Scientist: This site on a bacterial FeoA domain protein mixes basic side chains, an acidic tail and a small hydrophobic patch. How can an antibody Fv complement all three?

The target is: MVPLTLIKPNRRCKVRASRGRHRHRNEALGFVPGEVLTIIQSDQGNLIVSLKDSRYALNKDQANSILVEDFDEHA

The starting design is: VH: QVHLVQSGSELKKPGASVKVSCKASGYTSTDLVFKWVRQAPGQGLEWMGWIRTETREPAYAQGFTGRFVFSLDTSVDTAFLEISSLKTEDTGIYYCATRPLNDYDEDDDYYSYKSVWGRGTLVTVSS VL: QSVLTQPPSASGTPGQSVNISCSGSSSNIGSNNVYWYQQLPGTAPKLLIYRDDNRPSGVPDRFSGSKSDTSASLAISGLRSEDEADYYCATRDDSLKDYLFGGGTKLTVL

The predicted pose of the binder on its target:
């Protein structure tokens, strides 16, 4: 698994874990294990993501705290 | 390092069953995905499906939802492919493959992608 | 017929470059990561390219992947005789909910 900041735009990925000081906030927003999200935009690690048809702006620190795997990780 | 050891070649008659084993060793993760791939003689590769050690739930590709069963041993280091009611068109090489999930080391290999394949098991179905 | 279309064969001379194409659709290549595998004669497949254009450790940098819209390409530069193999693209198809291999390309080095 990798930090969300390493995923290319327009790719789906699955949340595996959240870490660090942003963990509880990220989990409260719905970034919990098993959730599928898509990167809409990326600018120097600052992301706009889509989760359950809602868009969220994440700064670099928040995005780095979300660990993901590729949607097709099993390919 | 991770490596996969598959069971030896099988010669079977139509209507019999076969069970191919795939043992993983040299890994540190408790969560593996075992993938199964078929290659008929002179043909290309086909995805058969996979089983994940964390859930122990198999997933089968289209066309492999009948006579094909994926399972794991109790220690989850060995995957099995069982084929029942064998047909001559089941003849081929059966590969297992795994992707160990690395999430430990913050050194420069933290984000490396690994893919490991067994050497294959030849299954011959002949009357 | 494979959903992912590859030329059945390709050829080149030592030291030159070759490209192997993989044609798909918006439901597979257009929406999902593309992977490339090398299968040397009599051996198991080996991963060459993951996530469209990344090389695993130990794969020489003369192998490269690229993708545009619904097509992917494997480029092999500085061609060597040991590159004679079958090459497969692979990806997920969202409509089929299934992982697919291309039909494969037999590369000959003359």
């Amino acid at each position: 698994m990798v930090p969300l900041t390493l995923i290319k735009p327009n790719r789906r990925c699955k949340v595996r874990a959240s870490r660090g000081r942003h963990r509880h906030r990220n989990e409260a927003l719905g970034f919990v294990p098993g959730e599928v999200l898509t990167i809409i935009q990326s600018d120097q690690g600052n992301l706009i993501v889509s989760l359950k048809d809602s868009r969220y702006a994440l700064n670099k620190d928040q995005a780095n705290s979300i660990l993901v795997e590729d949607f097709d990780e099993h390919a | 390092q991770v490596h996969l050891v598959q069971s030896g070649s099988e010669l079977k008659k139509p209507g019999a069953s076969v069970k191919v084993s795939c043992k993983a060793s040299g890994y540190t993760s408790t969560d593996l995905v075992f993938k199964w791939v078929r290659q008929a003689p002179g043909q290309g590769l086909e995805w058969m499906g996979w089983i994940r050690t964390e859930t122990r739930e198999p997933a089968y590709a289209q066309g492999f939802t009948g006579r094909f069963v994926f399972s794991l041993d109790t220690s989850v280091d060995t995957a099995f492919l069982e084929i029942s009611s064998l047909k001559t068109e089941d003849t081929g090489i059966y590969y297992c493959a795994t992707r160990p999930l690395n999430d430990y080391d913050e050194d420069d290999d933290y984000y490396s992608y690994k893919s490991v394949w067994g050497r294959g098991t030849l299954v011959t179905v002949s009357s | 017929q494979s959903v992912l279309t590859q030329p059945p064969s390709a050829s080149g001379t030592p030291g030159q470059s070759v490209n192997i194409s993989c044609s798909g659709s918006s439901s597979n290549i257009g929406s999902n990561n593309v992977y490339w595998y090398q299968q040397l004669p009599g051996t198991a497949p080996k991963l060459l390219i993951y996530r469209d254009d990344n090389r695993p450790s130990g794969v020489p940098d003369r192998f490269s992947g690229s993708k545009s819209d619904t097509s992917a390409s494997l480029a092999i530069s500085g061609l060597r005789s040991e590159d004679e193999a079958d090459y497969y693209c692979a990806t997920r198809d969202d409509s089929l909910k299934d992982y697919l291999f291309g039909g494969g390309t037999k590369l000959t080095v003359l």

Colleague: We can compare variants with the template, the best design so far. All structures and binding outcomes here are computed, not measured. Numbering runs sequentially along each chain, not by an antibody scheme.

Scientist: The first trial makes light-chain N32Y and R92K. Asn32 in CDR-L1 hydrogen-bonds to target Arg12; Arg92 in CDR-L3 lies against target Phe71 and Asp72, near Arg12. Improvement or regression?

Colleague: A large predicted regression. The variant has no reliable pose, so its contacts are unknown. Tyrosine may be too bulky to keep asparagine's hydrogen bond.

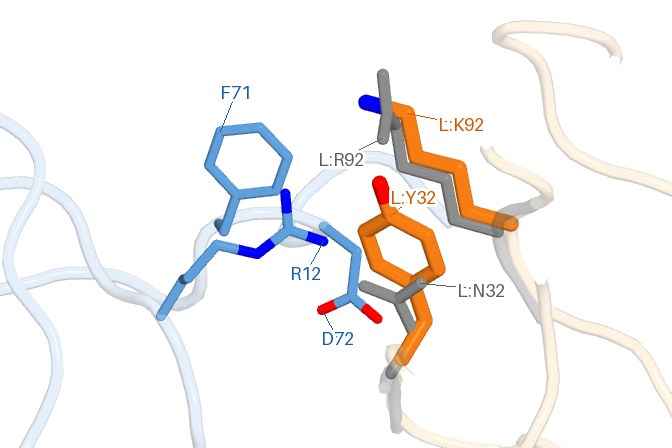
Light-chain N32Y and R92K on the template's pose, old side chains gray and new orange, with target Arg12, Phe71 and Asp72 blue. These views use one predicted model apiece and draw its polar contacts as dashes; the text follows the consensus of the predictions, so the two can differ.

Scientist: Heavy-chain Tyr111 in CDR-H3 covers target Val2 and Leu6; light-chain Asp52 in CDR-L2 salt-bridges target Arg11. What would you expect from Y111A with D52N?

Colleague: Probably much weaker binding. The pose is uncertain, but alanine would cover less hydrophobic surface, and asparagine lacks the charge.

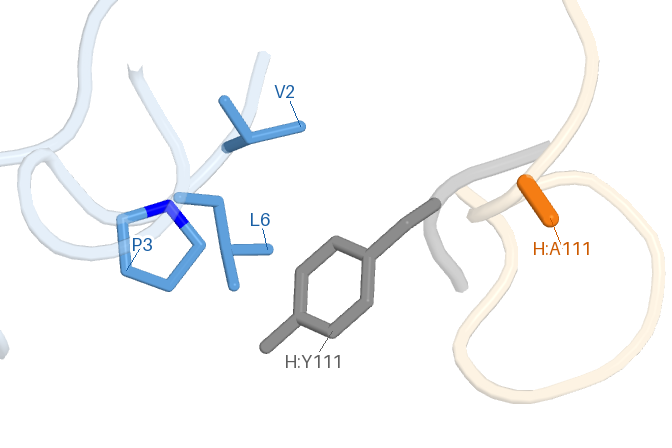
Heavy-chain Y111A overlaid near target Val2, Pro3 and Leu6.

Scientist: Heavy-chain Asp103 in CDR-H3 grazes target Met1. Does D103L, with light-chain R92G beside target Phe71, enhance binding?

Colleague: No, predicted binding falls sharply, leaving no dependable structure. Glycine presumably surrenders arginine's packing and loosens the loop.

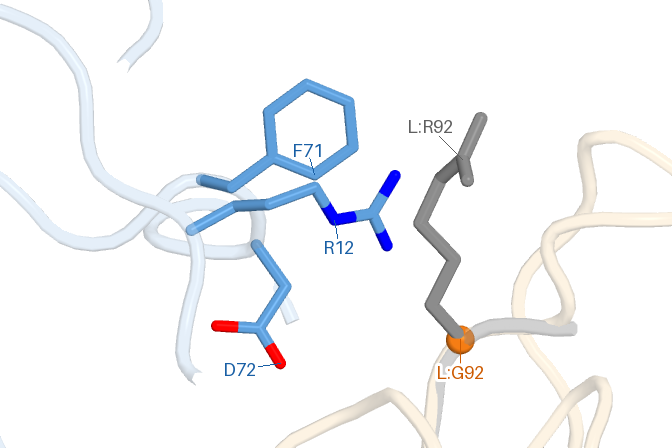
Light-chain R92G overlaid near target Arg12, Phe71 and Asp72.

Scientist: Heavy-chain Tyr113 brushes target Glu73 and Ala75; light-chain Asn33 hydrogen-bonds to target Arg11 and Asp72. Would Y113H with N33Y be a stronger or weaker candidate?

Colleague: Far weaker, the prediction suggests. The new contacts are unresolved, though a ring may not fit where a small amide links two charged residues.

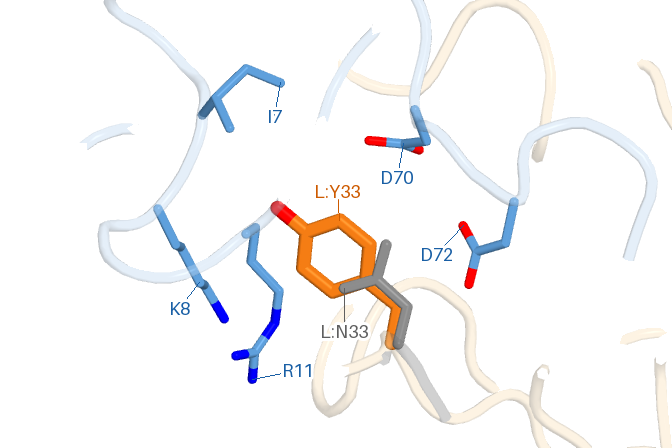
Light-chain N33Y overlaid near target Arg11, Asp70 and Asp72.

Scientist: Heavy-chain Trp50 in CDR-H2 rests against target His74. Is W50Y, with light-chain R92V beside target Phe71, an improvement or a regression?

Colleague: A steep computed regression, with no trustworthy pose. Both replacements are smaller and might leave gaps along the target's tail.

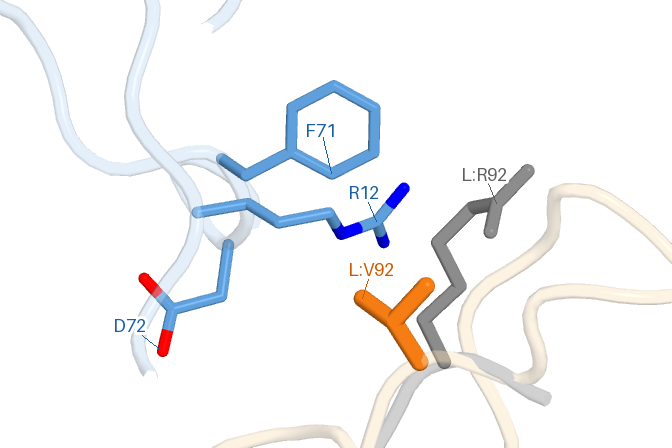
Light-chain R92V with target Arg12, Phe71 and Asp72.

Scientist: What should heavy-chain D103V, near target Met1, and light-chain N32R, at the hydrogen bond to target Arg12, do to binding?

Colleague: Probably weaken it greatly. The geometry is unsettled, but the new arginine could repel target Arg12.

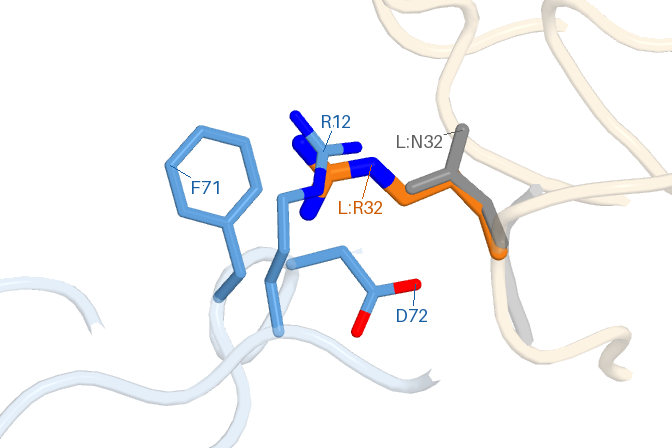
Light-chain N32R overlaid near target Arg12, Phe71 and Asp72.

Scientist: Light-chain Tyr35 hydrogen-bonds to target Asp72 and contacts Ala75; light-chain Asp94 salt-bridges target Arg12. Does Y35E with D94N enhance binding?

Colleague: No, modelled binding drops heavily, without a clear pose. Glutamate may repel target Asp72, while asparagine gives up a charge pair.

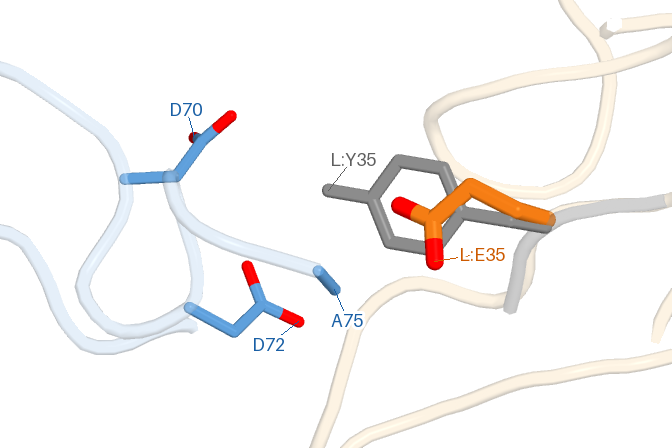
Light-chain Y35E overlaid near target Asp70, Asp72 and Ala75.

Scientist: Heavy-chain Arg99 salt-bridges target Glu73, and light-chain Arg51 pairs with target Asp70 and Glu73. Is R99I with R51S stronger or weaker?

Colleague: Much weaker, by prediction. No firm placement emerges, but removing two positive charges plausibly leaves the acidic tail poorly compensated.

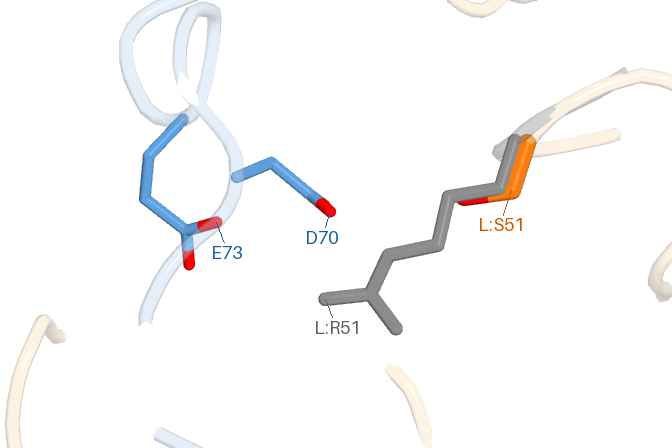
Light-chain R51S overlaid near target Asp70 and Glu73.

Scientist: Heavy-chain Leu101 skims target Glu69 and Glu73; light-chain Asp53 salt-bridges target Lys8. Is L101Y with D53Q a step forward or back?

Colleague: A long step back in predicted binding. With the pose in doubt, lost charge pairing and crowding by tyrosine both remain possible.

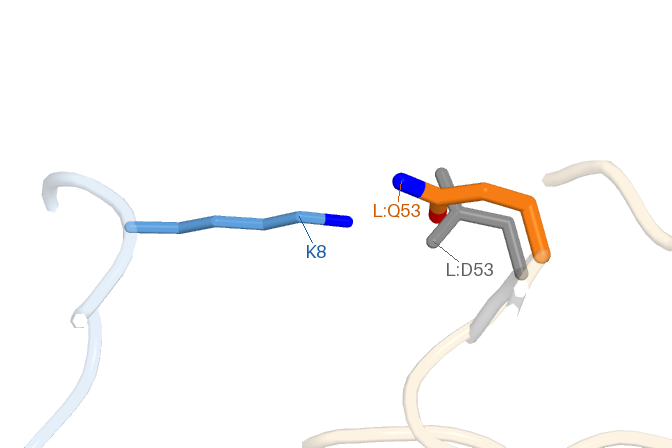
Light-chain D53Q overlaid near target Lys8.

Scientist: Heavy-chain R99T and light-chain D94N replace salt-bridge partners of target Glu73 and Arg12, respectively. What do you expect?

Colleague: Probably weaker binding. The arrangement is unclear, though neutral side chains would likely attract those charges less.

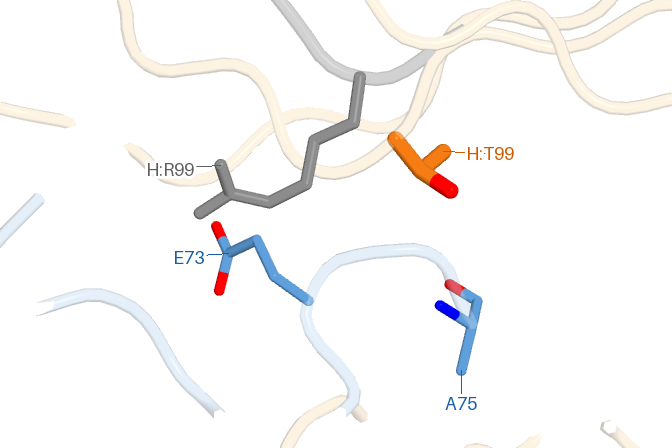
Heavy-chain R99T overlaid near target Glu73 and Ala75.

Scientist: Light-chain Tyr99 in CDR-L3 sits against target Asp72 and Ala75. Does Y99I, with light-chain D52S at the bridge to target Arg11, enhance binding?

Colleague: No, it reduces predicted binding, and the contacts cannot be placed. The missing charge or isoleucine's branched shape could be responsible.

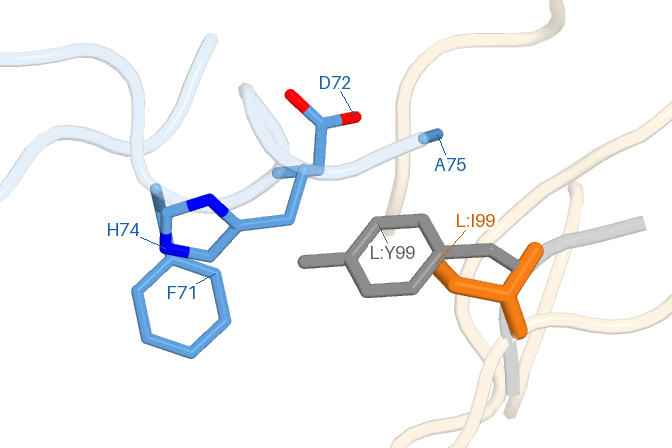
Light-chain Y99I with target Phe71, Asp72, His74 and Ala75.

Scientist: Heavy-chain Val33 in CDR-H1 touches target His74. Would V33I, with light-chain Y35P at the hydrogen bond to target Asp72, be stronger or weaker?

Colleague: Far weaker, as modelled, with no settled pose. Proline cannot donate that bond and may distort the backbone.

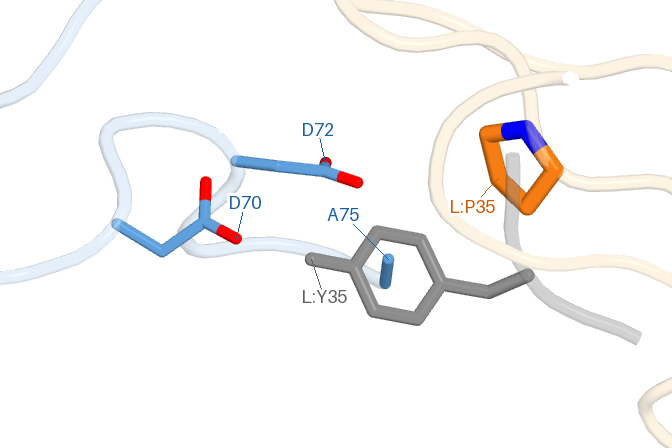
Light-chain Y35P with target Asp70, Asp72 and Ala75.

Scientist: Light-chain Y35I and Y99F replace both tyrosines contacting target Asp72 and Ala75. Improvement or regression?

Colleague: A large predicted regression, again structurally uncertain. Every replacement of light-chain Tyr35 removes its hydroxyl and ring, which may matter, although none is tested alone.

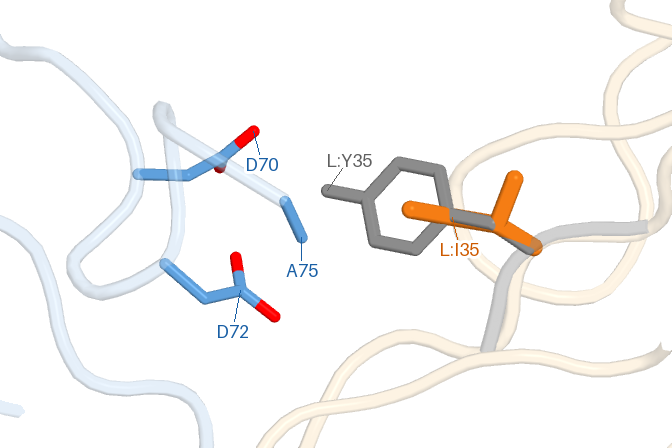
Light-chain Y35I overlaid near target Asp70, Asp72 and Ala75.

Scientist: Heavy-chain Asp109 has no lasting target contact. What would D109Y do alongside heavy-chain Y111A, which replaces the ring over target Val2 and Leu6?

Colleague: Probably weaken binding. Lacking a reliable pose, I can only infer that the added tyrosine fails to substitute for the removed one.

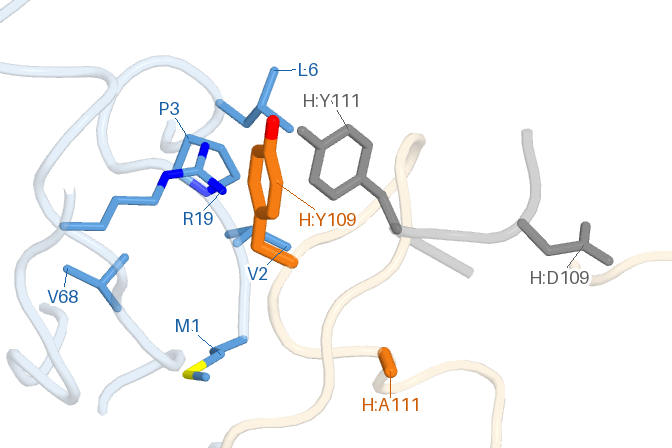
Heavy-chain D109Y and Y111A overlaid near target Val2, Pro3, Leu6 and Arg19.

Scientist: Heavy-chain Asp31 in CDR-H1 salt-bridges target Arg16. Does D31K, with light-chain R92K beside target Phe71, enhance binding?

Colleague: No, computed binding is far poorer, and the pose is unresolved. Heavy-chain Lys31 could repel target Arg16, while light-chain Lys92 lacks arginine's flat packing surface.

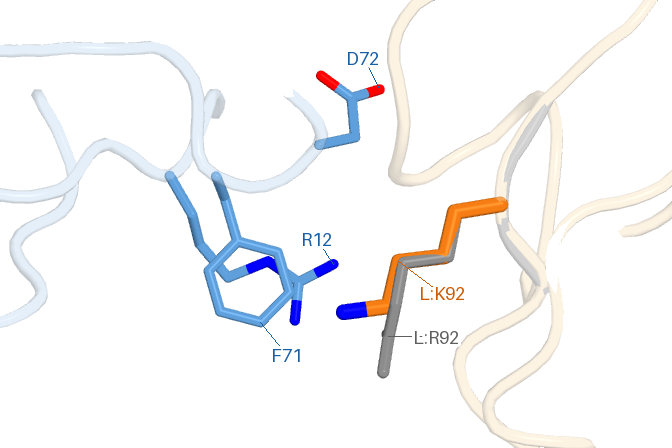
Light-chain R92K overlaid near target Arg12, Phe71 and Asp72.

Scientist: The template is still the starting design. Heavy-chain Glu54 in CDR-H2 salt-bridges target Arg16; heavy-chain Ser115 in CDR-H3 makes no persistent contact. Is E54D with S115E stronger or weaker?

Colleague: Stronger, the prediction suggests, so this becomes the template. Heavy-chain Asp54 keeps the bridge, and Glu115 finds no regular partner. Elsewhere, heavy-chain Leu101 gains a backbone hydrogen bond with target Met1, Tyr104 meets target Pro3, and Glu106 pairs with target Arg19. Light-chain Tyr99 loses its packing against target Asp72. CDR-H3 may settle differently, but the substituted residues' own contacts don't explain the gain.

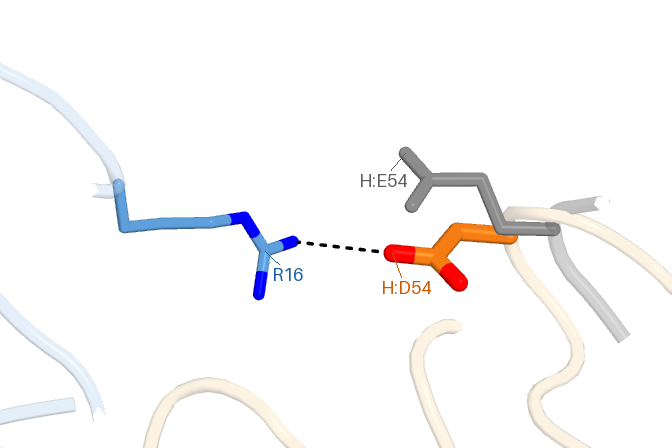
Heavy-chain E54D with target Arg16.

Scientist: In this template's CDR-L3, light-chain Asp98 has no stable contact, and Tyr99 only brushes target Asp72, His74 and Ala75. Is D98S with Y99M an improvement or a regression?

Colleague: A large predicted improvement, and both are kept. Light-chain Met99 fits against target Asp72, while Ser98 has no consistent partner. Heavy-chain Trp50 gains packing with target Glu73, and heavy-chain Asp103 contacts target Val2 and bonds backbone to backbone with target Met1. The recent contacts with target Pro3 and Arg19 disappear, as does light-chain Asn33's backbone bond to target Asp72. Flexible methionine may fit better, or shedding a negative charge may suit the acidic tail; the trial cannot separate them.

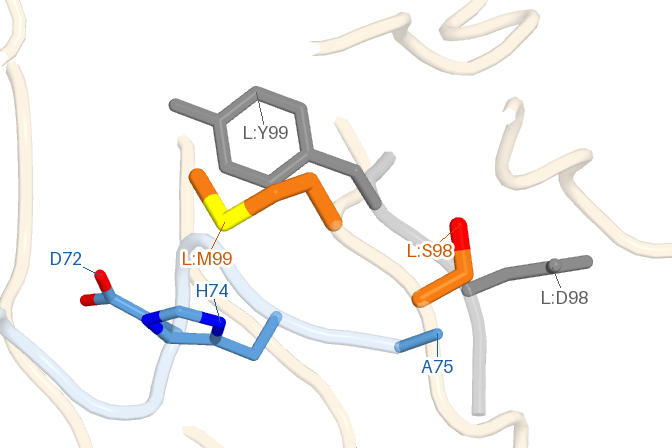
Light-chain D98S and Y99M with target Asp72, His74 and Ala75.

Scientist: Which design is best overall?

Colleague: The one carrying heavy-chain E54D and S115E with light-chain D98S and Y99M. It is predicted to bind far better than the start, with moderate confidence in its interface.

Its sequence is: VH: QVHLVQSGSELKKPGASVKVSCKASGYTSTDLVFKWVRQAPGQGLEWMGWIRTDTREPAYAQGFTGRFVFSLDTSVDTAFLEISSLKTEDTGIYYCATRPLNDYDEDDDYYSYKEVWGRGTLVTVSS VL: QSVLTQPPSASGTPGQSVNISCSGSSSNIGSNNVYWYQQLPGTAPKLLIYRDDNRPSGVPDRFSGSKSDTSASLAISGLRSEDEADYYCATRDDSLKSMLFGGGTKLTVL

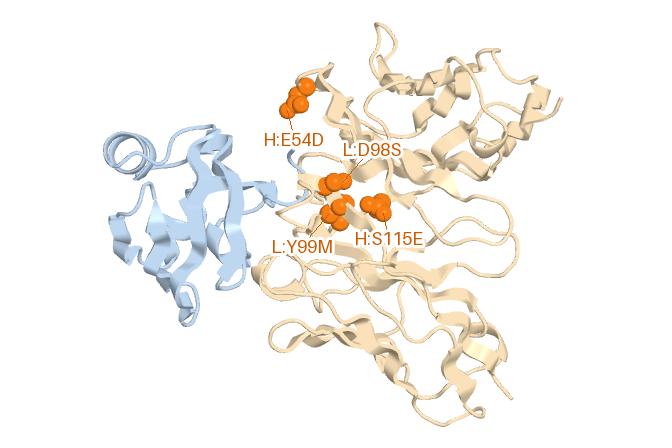
The final complex, target pale blue and binder pale orange, with substituted side chains as orange spheres.

Scientist: What does this target want from a binder?

Colleague: The predictions favor locally matched charges. Heavy-chain Lys35 and Arg99 face target Glu73, heavy-chain Arg52 faces target Glu69, and light-chain Arg51 faces target Asp70. Light-chain Asp52, Asp53 and Asp94 answer target Arg11, Lys8 and Arg12, respectively.

They also favor hydrogen bonds from light-chain Asn32, Asn33 and Tyr35, and from the CDR-H3 backbone to target Met1. Packing comes from aromatic heavy-chain Tyr111 on the hydrophobic patch and Trp50 on the tail, alongside the long side chains of light-chain Arg92 and Met99.

They argue against neutralizing or reversing paired charges, enlarging those asparagines, or trimming heavy-chain Tyr111 and light-chain Tyr35 and Arg92. Because every substitution comes in a pair, each single-position preference remains an inference.